# Substitutions in a minibinder against phosphoribosyl-ATP pyrophosphatase

The target was a bacterial phosphoribosyl-ATP pyrophosphatase.

Target sequence: MKCGISAAMFEQVYEVIRERKQSSPEKSYVASLMTKGTDAILKKIGEESAEVIIAAKNKNRDEQIHEITDLCFHMLVLMVDQGLTPEDISREFEKRFGQSGLEEKAQRQ

Starting binder: GNASAEDVAALRALLKLAQRVVAALRNNKKLAREFVEKIQEKVRKYFPDEDAEEVKEVLRRLQELKDEVDN

Predicted starting complex, target first:
Amino acid sequence: MKCGISAAMFEQVYEVIRERKQSSPEKSYVASLMTKGTDAILKKIGEESAEVIIAAKNKNRDEQIHEITDLCFHMLVLMVDQGLTPEDISREFEKRFGQSGLEEKAQRQ
Amino acid sequence: GNASAEDVAALRALLKLAQRVVAALRNNKKLAREFVEKIQEKVRKYFPDEDAEEVKEVLRRLQELKDEVDN
């Protein structure tokens, strides 16, 4: 079983957010959120979480993809704000899903 | 109509989420209030049968939560 979320995808969006953080708040949504502070980011995560719950209840595929993407985006904004990295998250997933045994067997060739 | 099992689960999840987010934002009354108002808006929009007991109960508890934030 592979890690379910691509680290490359998160790394790409994370780096874009990090770069946009340095823009003026008037020109960048990310910079605007960062300027308002962590609580504004937390509010957005709560709001997008609510949208995901509703989309799942409605069983609408496109709405679910849209709202899950928005939630993931705001979680990445929080990560940049807090100094957490996609690698930190990838390591936590690896710890939980236990791919090391399969990798060890591949080494015996 | 009446709240389905799926609606009840979603309503309960939204209320629990609201309680936890408000707790996290307790030192920022404006943001906490705005968040609860957004959840109330979503409940009314996506669970429009406001005569359903579960919808009424969740809206009532969200209003209580909002009142507590304003206090």
């Amino acid at each position: 079983m592979k890690c379910g979320i691509s680290a490359a995808m998160f790394e790409q969006v994370y780096e874009v957010i990090r770069e946009r953080k340095q823009s003026s708040p008037e020109k960048s949504y990310v910079a605007s959120l960062m300027t308002k502070g962590t609580d504004a980011i937390l509010k957005k995560i709560g709001e997008e979480s609510a949208e995901v719950i509703i989309a799942a209840k409605n069983k609408n595929r496109d709405e679910q993809i849209h709202e899950i993407t928005d939630l993931c985006f705001h979680m990445l904004v929080l990560m940049v704000d807090q100094g957490l990295t996609p690698e930190d998250i990838s390591r936590e997933f690896e710890k939980r899903f236990g791919q090391s045994g399969l990798e060890e067997k591949a080494q015996r060739q | 109509g009446n709240a389905s099992a799926e609606d009840v689960a979603a309503l309960r999840a939204l209320l629990k989420l609201a309680q936890r987010v408000v707790a996290a934002l307790r030192n920022n009354k404006k943001l906490a209030r705005e968040f609860v108002e957004k959840i109330q808006e979503k409940v009314r929009k996506y669970f429009p049968d406001e005569d359903a007991e579960e919808v009424k109960e969740v809206l009532r508890r969200l209003q209580e939560l909002k009142d507590e934030v304003d206090n």

All structures and binding effects here were computed, and confirming them would take experiments.

## L25N, N28H and E34D

The bottom line on L25N, N28H and E34D was far poorer predicted binding than the starting design, which served as the reference. Binder L25, on helix 1, had rested against target D39 and K43, while binder N28 and E34 only grazed those two residues, respectively.

The mutant could not be placed reliably on the target. Even charged side chains have carbon stems that leucine can cover, so polar asparagine may have been a poor substitute, though its effect was not isolated.

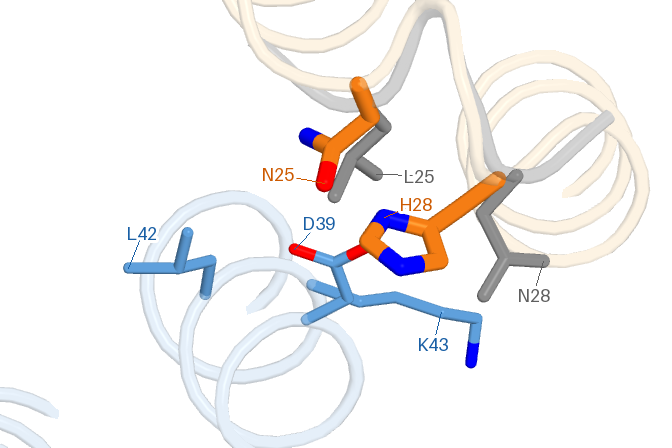
L25N and N28H laid onto the reference pose near target D39, L42 and K43, with old side chains gray, new ones orange and target residues blue. The close-ups each come from a single predicted structure, whose polar contacts are dashed; the text follows the consensus of the predictions, so the two can differ.

## L31S and E34Y

L31S with E34Y seemed to diminish predicted affinity sharply. Binder L31, on helix 2, had shared target D39 and K43 with binder L25, and no dependable complex emerged for the mutant. Serine was probably too small and polar to cover that patch, while tyrosine removed a negative charge near target K43.

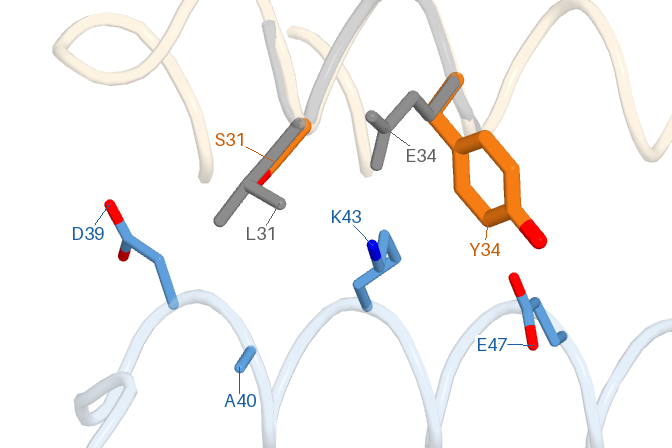
L31S and E34Y beside target D39, A40, K43 and E47.

## K42Y and Y46I

Engineered into the reference, K42Y and Y46I loosened modelled binding. Binder K42 had done two jobs, lying against target E51 and I54 and forming a salt bridge with that glutamate. Binder Y46 had also leaned on target I54. The mutant's pose was uncertain, but tyrosine could not have supplied the lysine's charge, a plausible part of the cost.

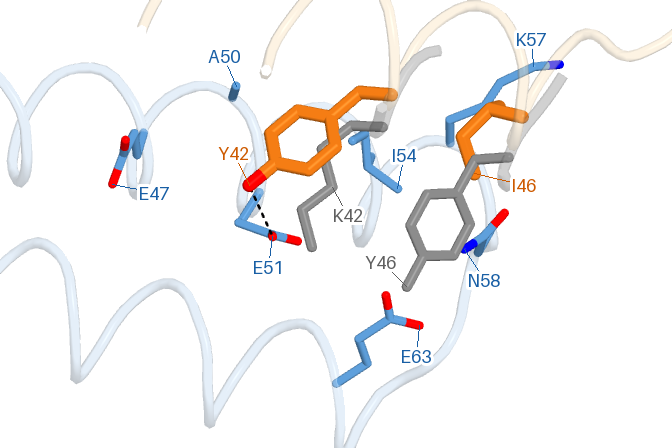
K42Y and Y46I among target residues including E51, I54 and K57.

## Y46P and F47Y

The mutant carrying Y46P and F47Y was predicted to bind more weakly than the reference. The binder's original rings had met target I54 and K57, respectively, and the new contacts could not be established. Proline lacks the backbone NH used in helical hydrogen bonds, so it may have disturbed the end of helix 2.

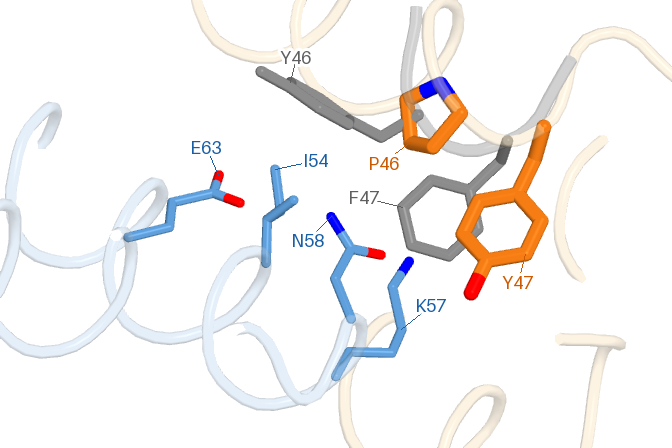
Y46P and F47Y near target I54, K57, N58 and E63.

## D7Q, N28R and F35Q

With D7Q, N28R and F35Q in place, the binder was expected to hold the target far more loosely. Binder D7 had formed a salt bridge with target K57, and binder F35 had lain over target G46 and E47.

No convincing bound arrangement was found. Glycine leaves an open spot on a helix that a flat ring can cover, so losing the phenylalanine may have hurt, as may neutralizing the aspartate.

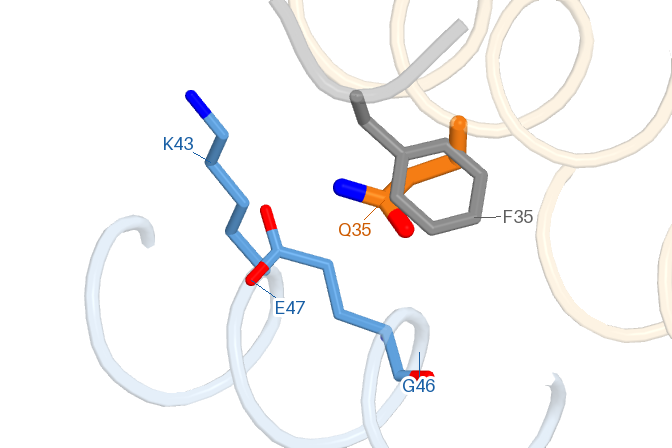
F35Q facing target K43, G46 and E47.

## A3L and Y46H

The verdict on A3L and Y46H was improved predicted binding, and this mutant became the reference. Binder position 3 had no lasting target contact as either alanine or leucine. Binder H46 sat against target I54 as the tyrosine had, offering a smaller, more polar ring. These unchanged contacts did not explain the gain or reveal which substitution produced it.

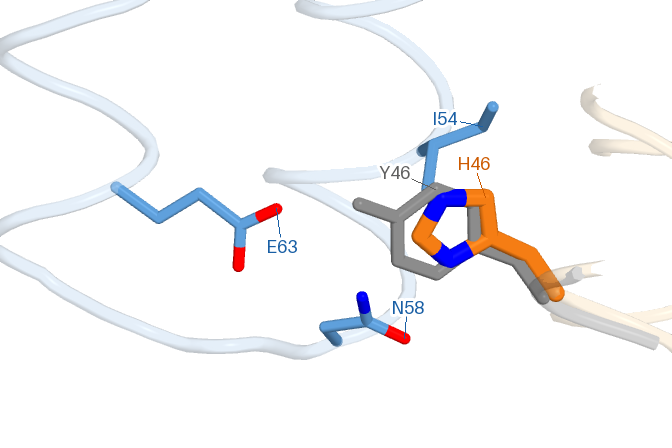
Y46H alongside target I54, N58 and E63.

## A13W, K38R and K42I

Together, A13W, K38R and K42I appeared to cut computed affinity greatly. Binder W13 still met target I53, as alanine had. Binder I42 touched target E51 but lacked the lysine's salt bridge and its contact with target I54.

Other binder residues took over those partners: R38 bridged to target E51 while staying against target E47, and the binder's F47 reached target I54. Perhaps the replacement geometry was poorer, or tryptophan crowded a spot that had suited alanine.

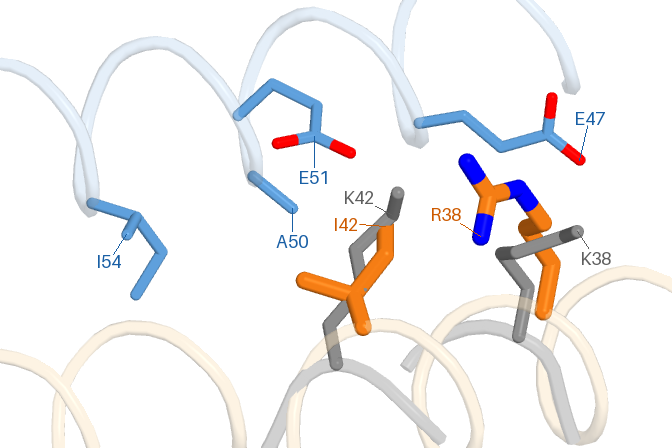
K42I and K38R opposite target E47, A50, E51 and I54.

## D7T, L17H and H46F

Introducing D7T, L17H and H46F greatly weakened modelled binding and left the pose unresolved. Binder L17 had covered target S49 and A50, small residues that probably suited leucine better than a polar ring. Threonine also removed the charge that had paired with target K57. Any effect of phenylalanine beside target I54 could not be separated from these changes.

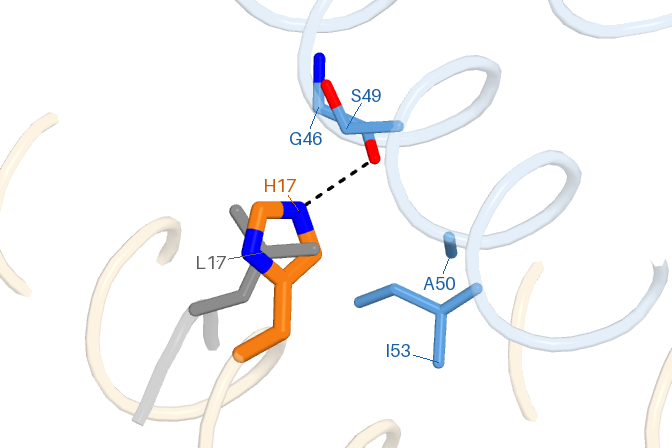
L17H near target G46, S49, A50 and I53.

## D7Q, N28H and F35H

On evaluation, the D7Q, N28H and F35H mutant was predicted to bind far more weakly than the reference, with no trustworthy placement. In the reference, binder F35 spanned target K43, G46 and E47. Keeping a ring there was not enough in this combination, but D7Q had also accompanied F35Q, so losing the salt bridge to target K57 could have contributed both times.

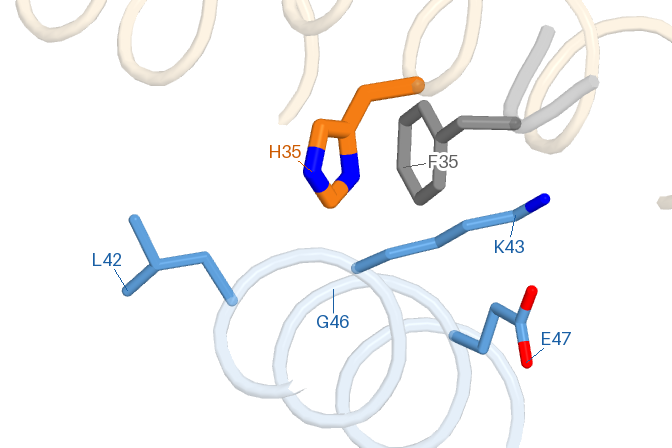
F35H beside target L42, K43, G46 and E47.

## A18S, A23R and E50Q

Once A18S, A23R and E50Q were introduced, the binder was predicted to grip the target far more tightly, and it became the reference. None of these positions touched the target consistently, before or after.

Elsewhere, target K57 gained packing from binder E6 and a backbone hydrogen bond with binder H46, but lost packing from binder D7. Binder F35 slipped away from target K43. The substitutions made the binder more positive and may have altered how it sat, but no direct contact accounted for so large a gain.

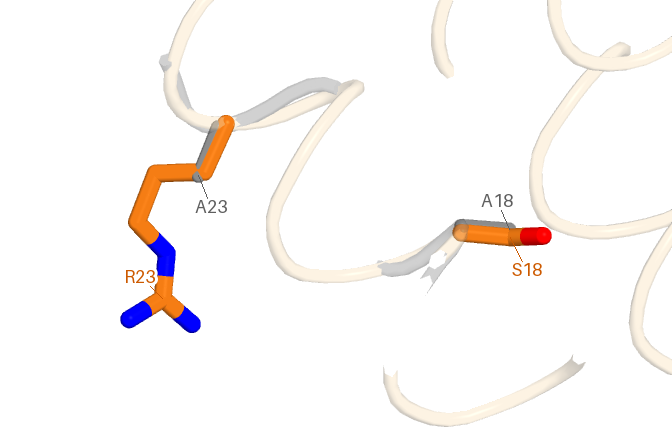
A18S and A23R, with no target residue close enough to be drawn.

## G1S, R20A and N27R

For G1S, R20A and N27R, the result was better predicted binding, and all three were carried into the new reference. Neither the old nor the new residues engaged the target steadily, and net charge was unchanged. Binder F35 regained its contact with target K43, which may have helped, although the link to these substitutions was unclear.

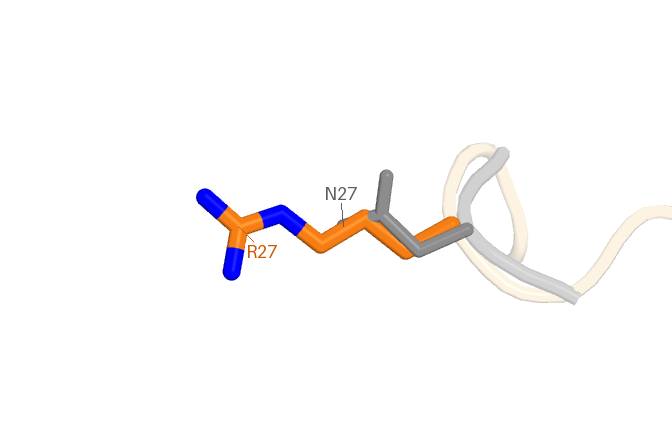
N27R, with no target residue near enough to appear.

## A13F, N28K and L31K

A13F, N28K and L31K seemed to lower predicted affinity steeply. Binder F13 kept alanine's contact with target I53, and binder K28 pressed against target D39, which asparagine had only brushed. Binder K31 added target A40 to the leucine's partners, and binder K42 picked up target A50.

However, binder L25 lost its hold on target K43. Placing new positive charges near that lysine may have disrupted the leucine packing around it, and the bulk at binder position 13 was another possible cost.

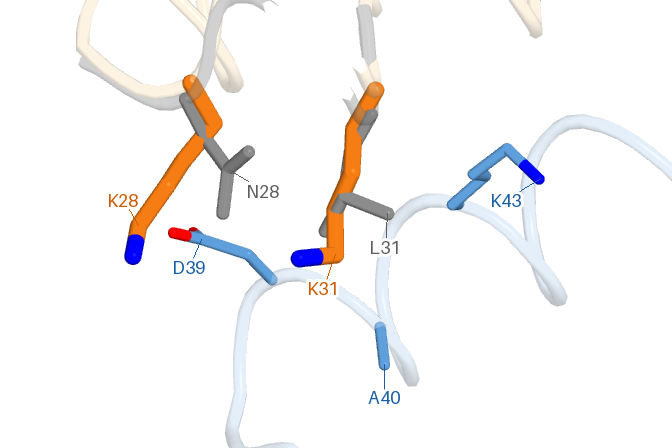
L31K and N28K next to target D39, A40 and K43.

## E34M, K38H and I39V

Built into the reference, E34M, K38H and I39V loosened computed binding. By this stage binder E34 formed a salt bridge with target K43, which methionine replaced with simple packing. Binder F35 also lost touch with that lysine.

Binder H38 settled against target E47, previously only grazed, and hydrogen-bonded to target E51, while binder position 39 stayed at the fringe of target A50. The losses around target K43 plausibly outweighed the new hydrogen bond.

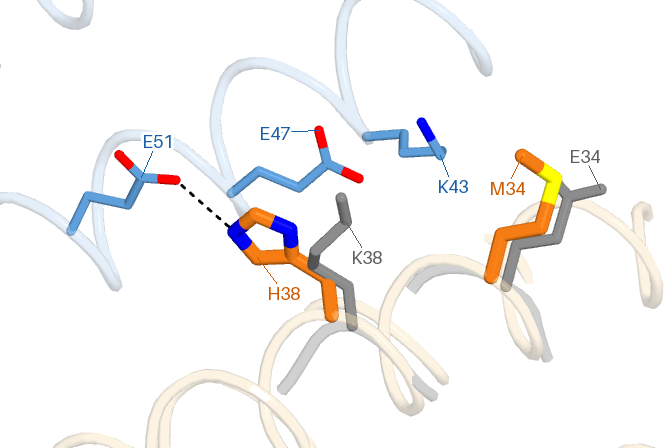
K38H and E34M with target K43, E47 and E51.

## L14W and F35E

The binder bearing L14W and F35E was expected to bind much more weakly than the reference, and no reliable pose emerged. Binder L14 had nestled among target A50, I53 and I54, a hydrophobic patch where tryptophan may have been too large. F35E replaced the ring over target G46 with an acid that target E47 could repel. Either change might have been enough.

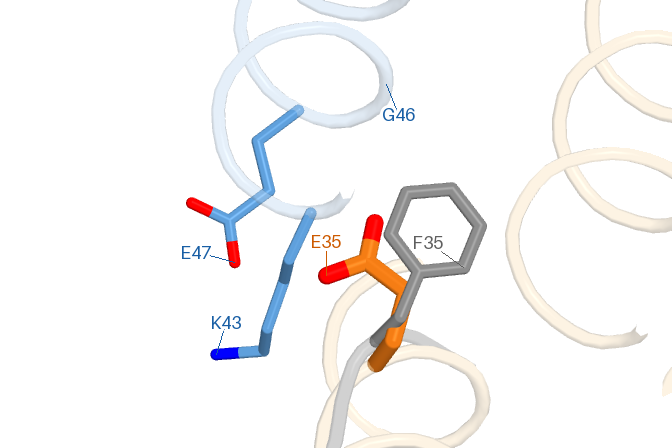
F35E across from target K43, G46 and E47.

## A13S, E34K and I39V

After A13S, E34K and I39V went in, the modelled binder held the target more loosely. Binder S13 preserved the contact with target I53, and binder V39 lost a marginal one with target A50. E34K traded the salt bridge to target K43 for a glancing contact between like charges. That echoed the E34M result, although both mutants also carried I39V, leaving the cause open.

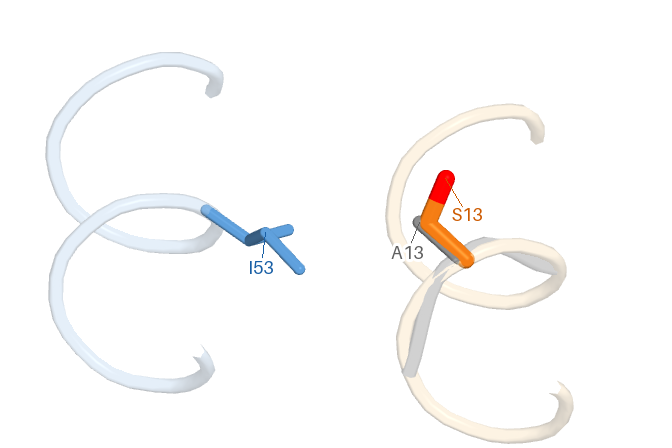
A13S beside target I53.

## D7W, L31K and K38S

The upshot of D7W, L31K and K38S was far poorer predicted binding. Binder W7 lay against target K57 without the former salt bridge, and binder K31 met target A40 and K43 but left target D39. Binder A13 lost target I53, and binder L25 again lost target K43.

New hydrogen bonds joined binder S38 to target E47, binder N28 to target D39 and, through backbone, binder E6 to target K57. They apparently could not repay the lost charge pairing and nonpolar packing.

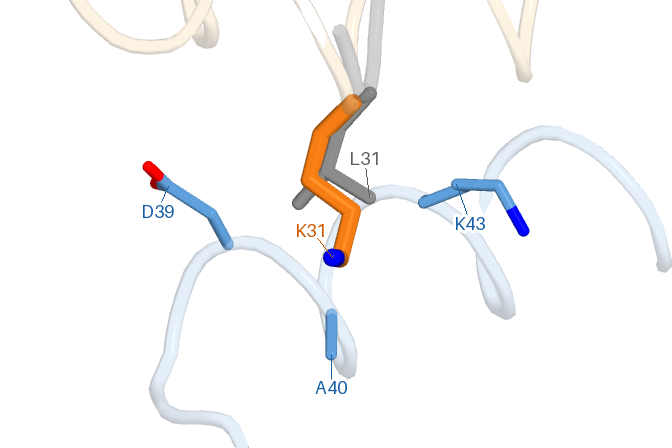
L31K near target D39, A40 and K43.

## K16P, L17N and L31A

K16P, L17N and L31A appeared to reduce computed affinity severely. Where the leucines had packed, binder N17 only skimmed target G46, S49 and A50, and binder A31 scarcely reached target K43. Binder L25 lost that lysine too, although binder N28 gained a hydrogen bond to target D39.

Thinner hydrophobic contact was a likely cause. Binder position 16 stayed off the interface, but proline there could also have distorted helix 1.

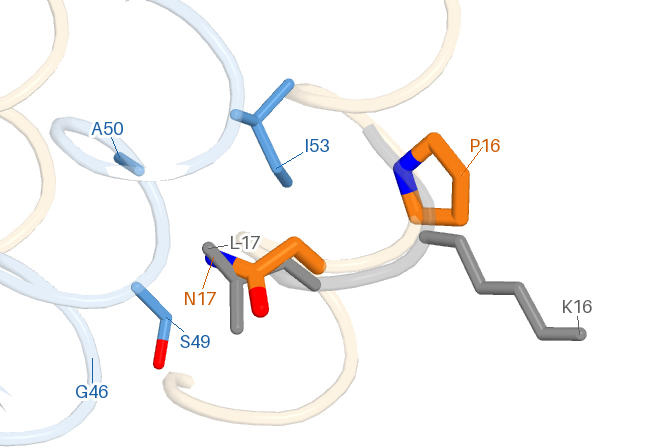
L17N and K16P with target G46, S49, A50 and I53.

## The final design

The best design combined G1S, A3L, A18S, R20A, A23R, N27R, Y46H and E50Q, and was predicted to bind far better than the start, with a confidently modelled interface.

Final sequence: SNLSAEDVAALRALLKLSQAVVRALRRNKKLAREFVEKIQEKVRKHFPDQDAEEVKEVLRRLQELKDEVDN

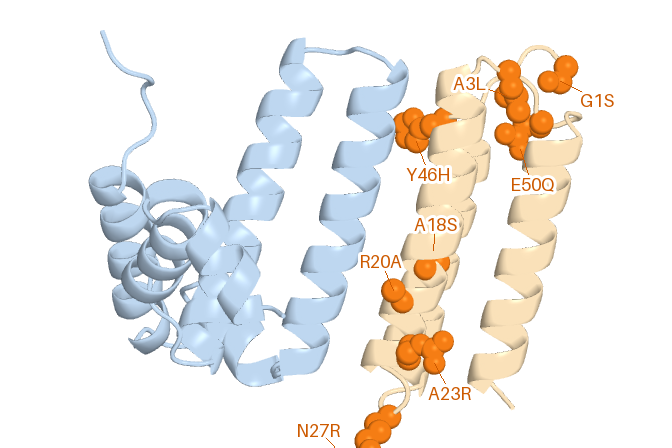
The whole final complex, with the target pale blue, the binder pale orange and side chains that differ from the start as orange spheres.

## What this target wants from a binder

The predictions favored preserving the binder's contact face and varying its surroundings. Among the retained substitutions, only Y46H touched the target steadily. Because substitutions always came in groups, preferences at individual positions remained inferences.

Nonpolar binder side chains carried the center: L14 on target A50, I53 and I54, L17 on target S49 and A50, and F35 over target K43, G46 and E47. Binder L25 and L31 covered target D39 and K43. Small binder residues A10 and A13 fitted against target K57 and I53, respectively, while the binder's H46 and F47 supplied rings beside target I54 and K57.

Around that center, the favored design matched charges, pairing binder E6 with target K59, binder D7 with target K57, binder E34 with target K43, and binder K42 with target E51.

The predictions argued against combinations that broke those pairs, added bulk at binder positions 13 or 14, put polar or charged residues at 17, 25, 31 or 35, shrank L31, or placed proline in a helix. Extra hydrogen bonds did not rescue mutants that had given up the leucine packing or a salt bridge.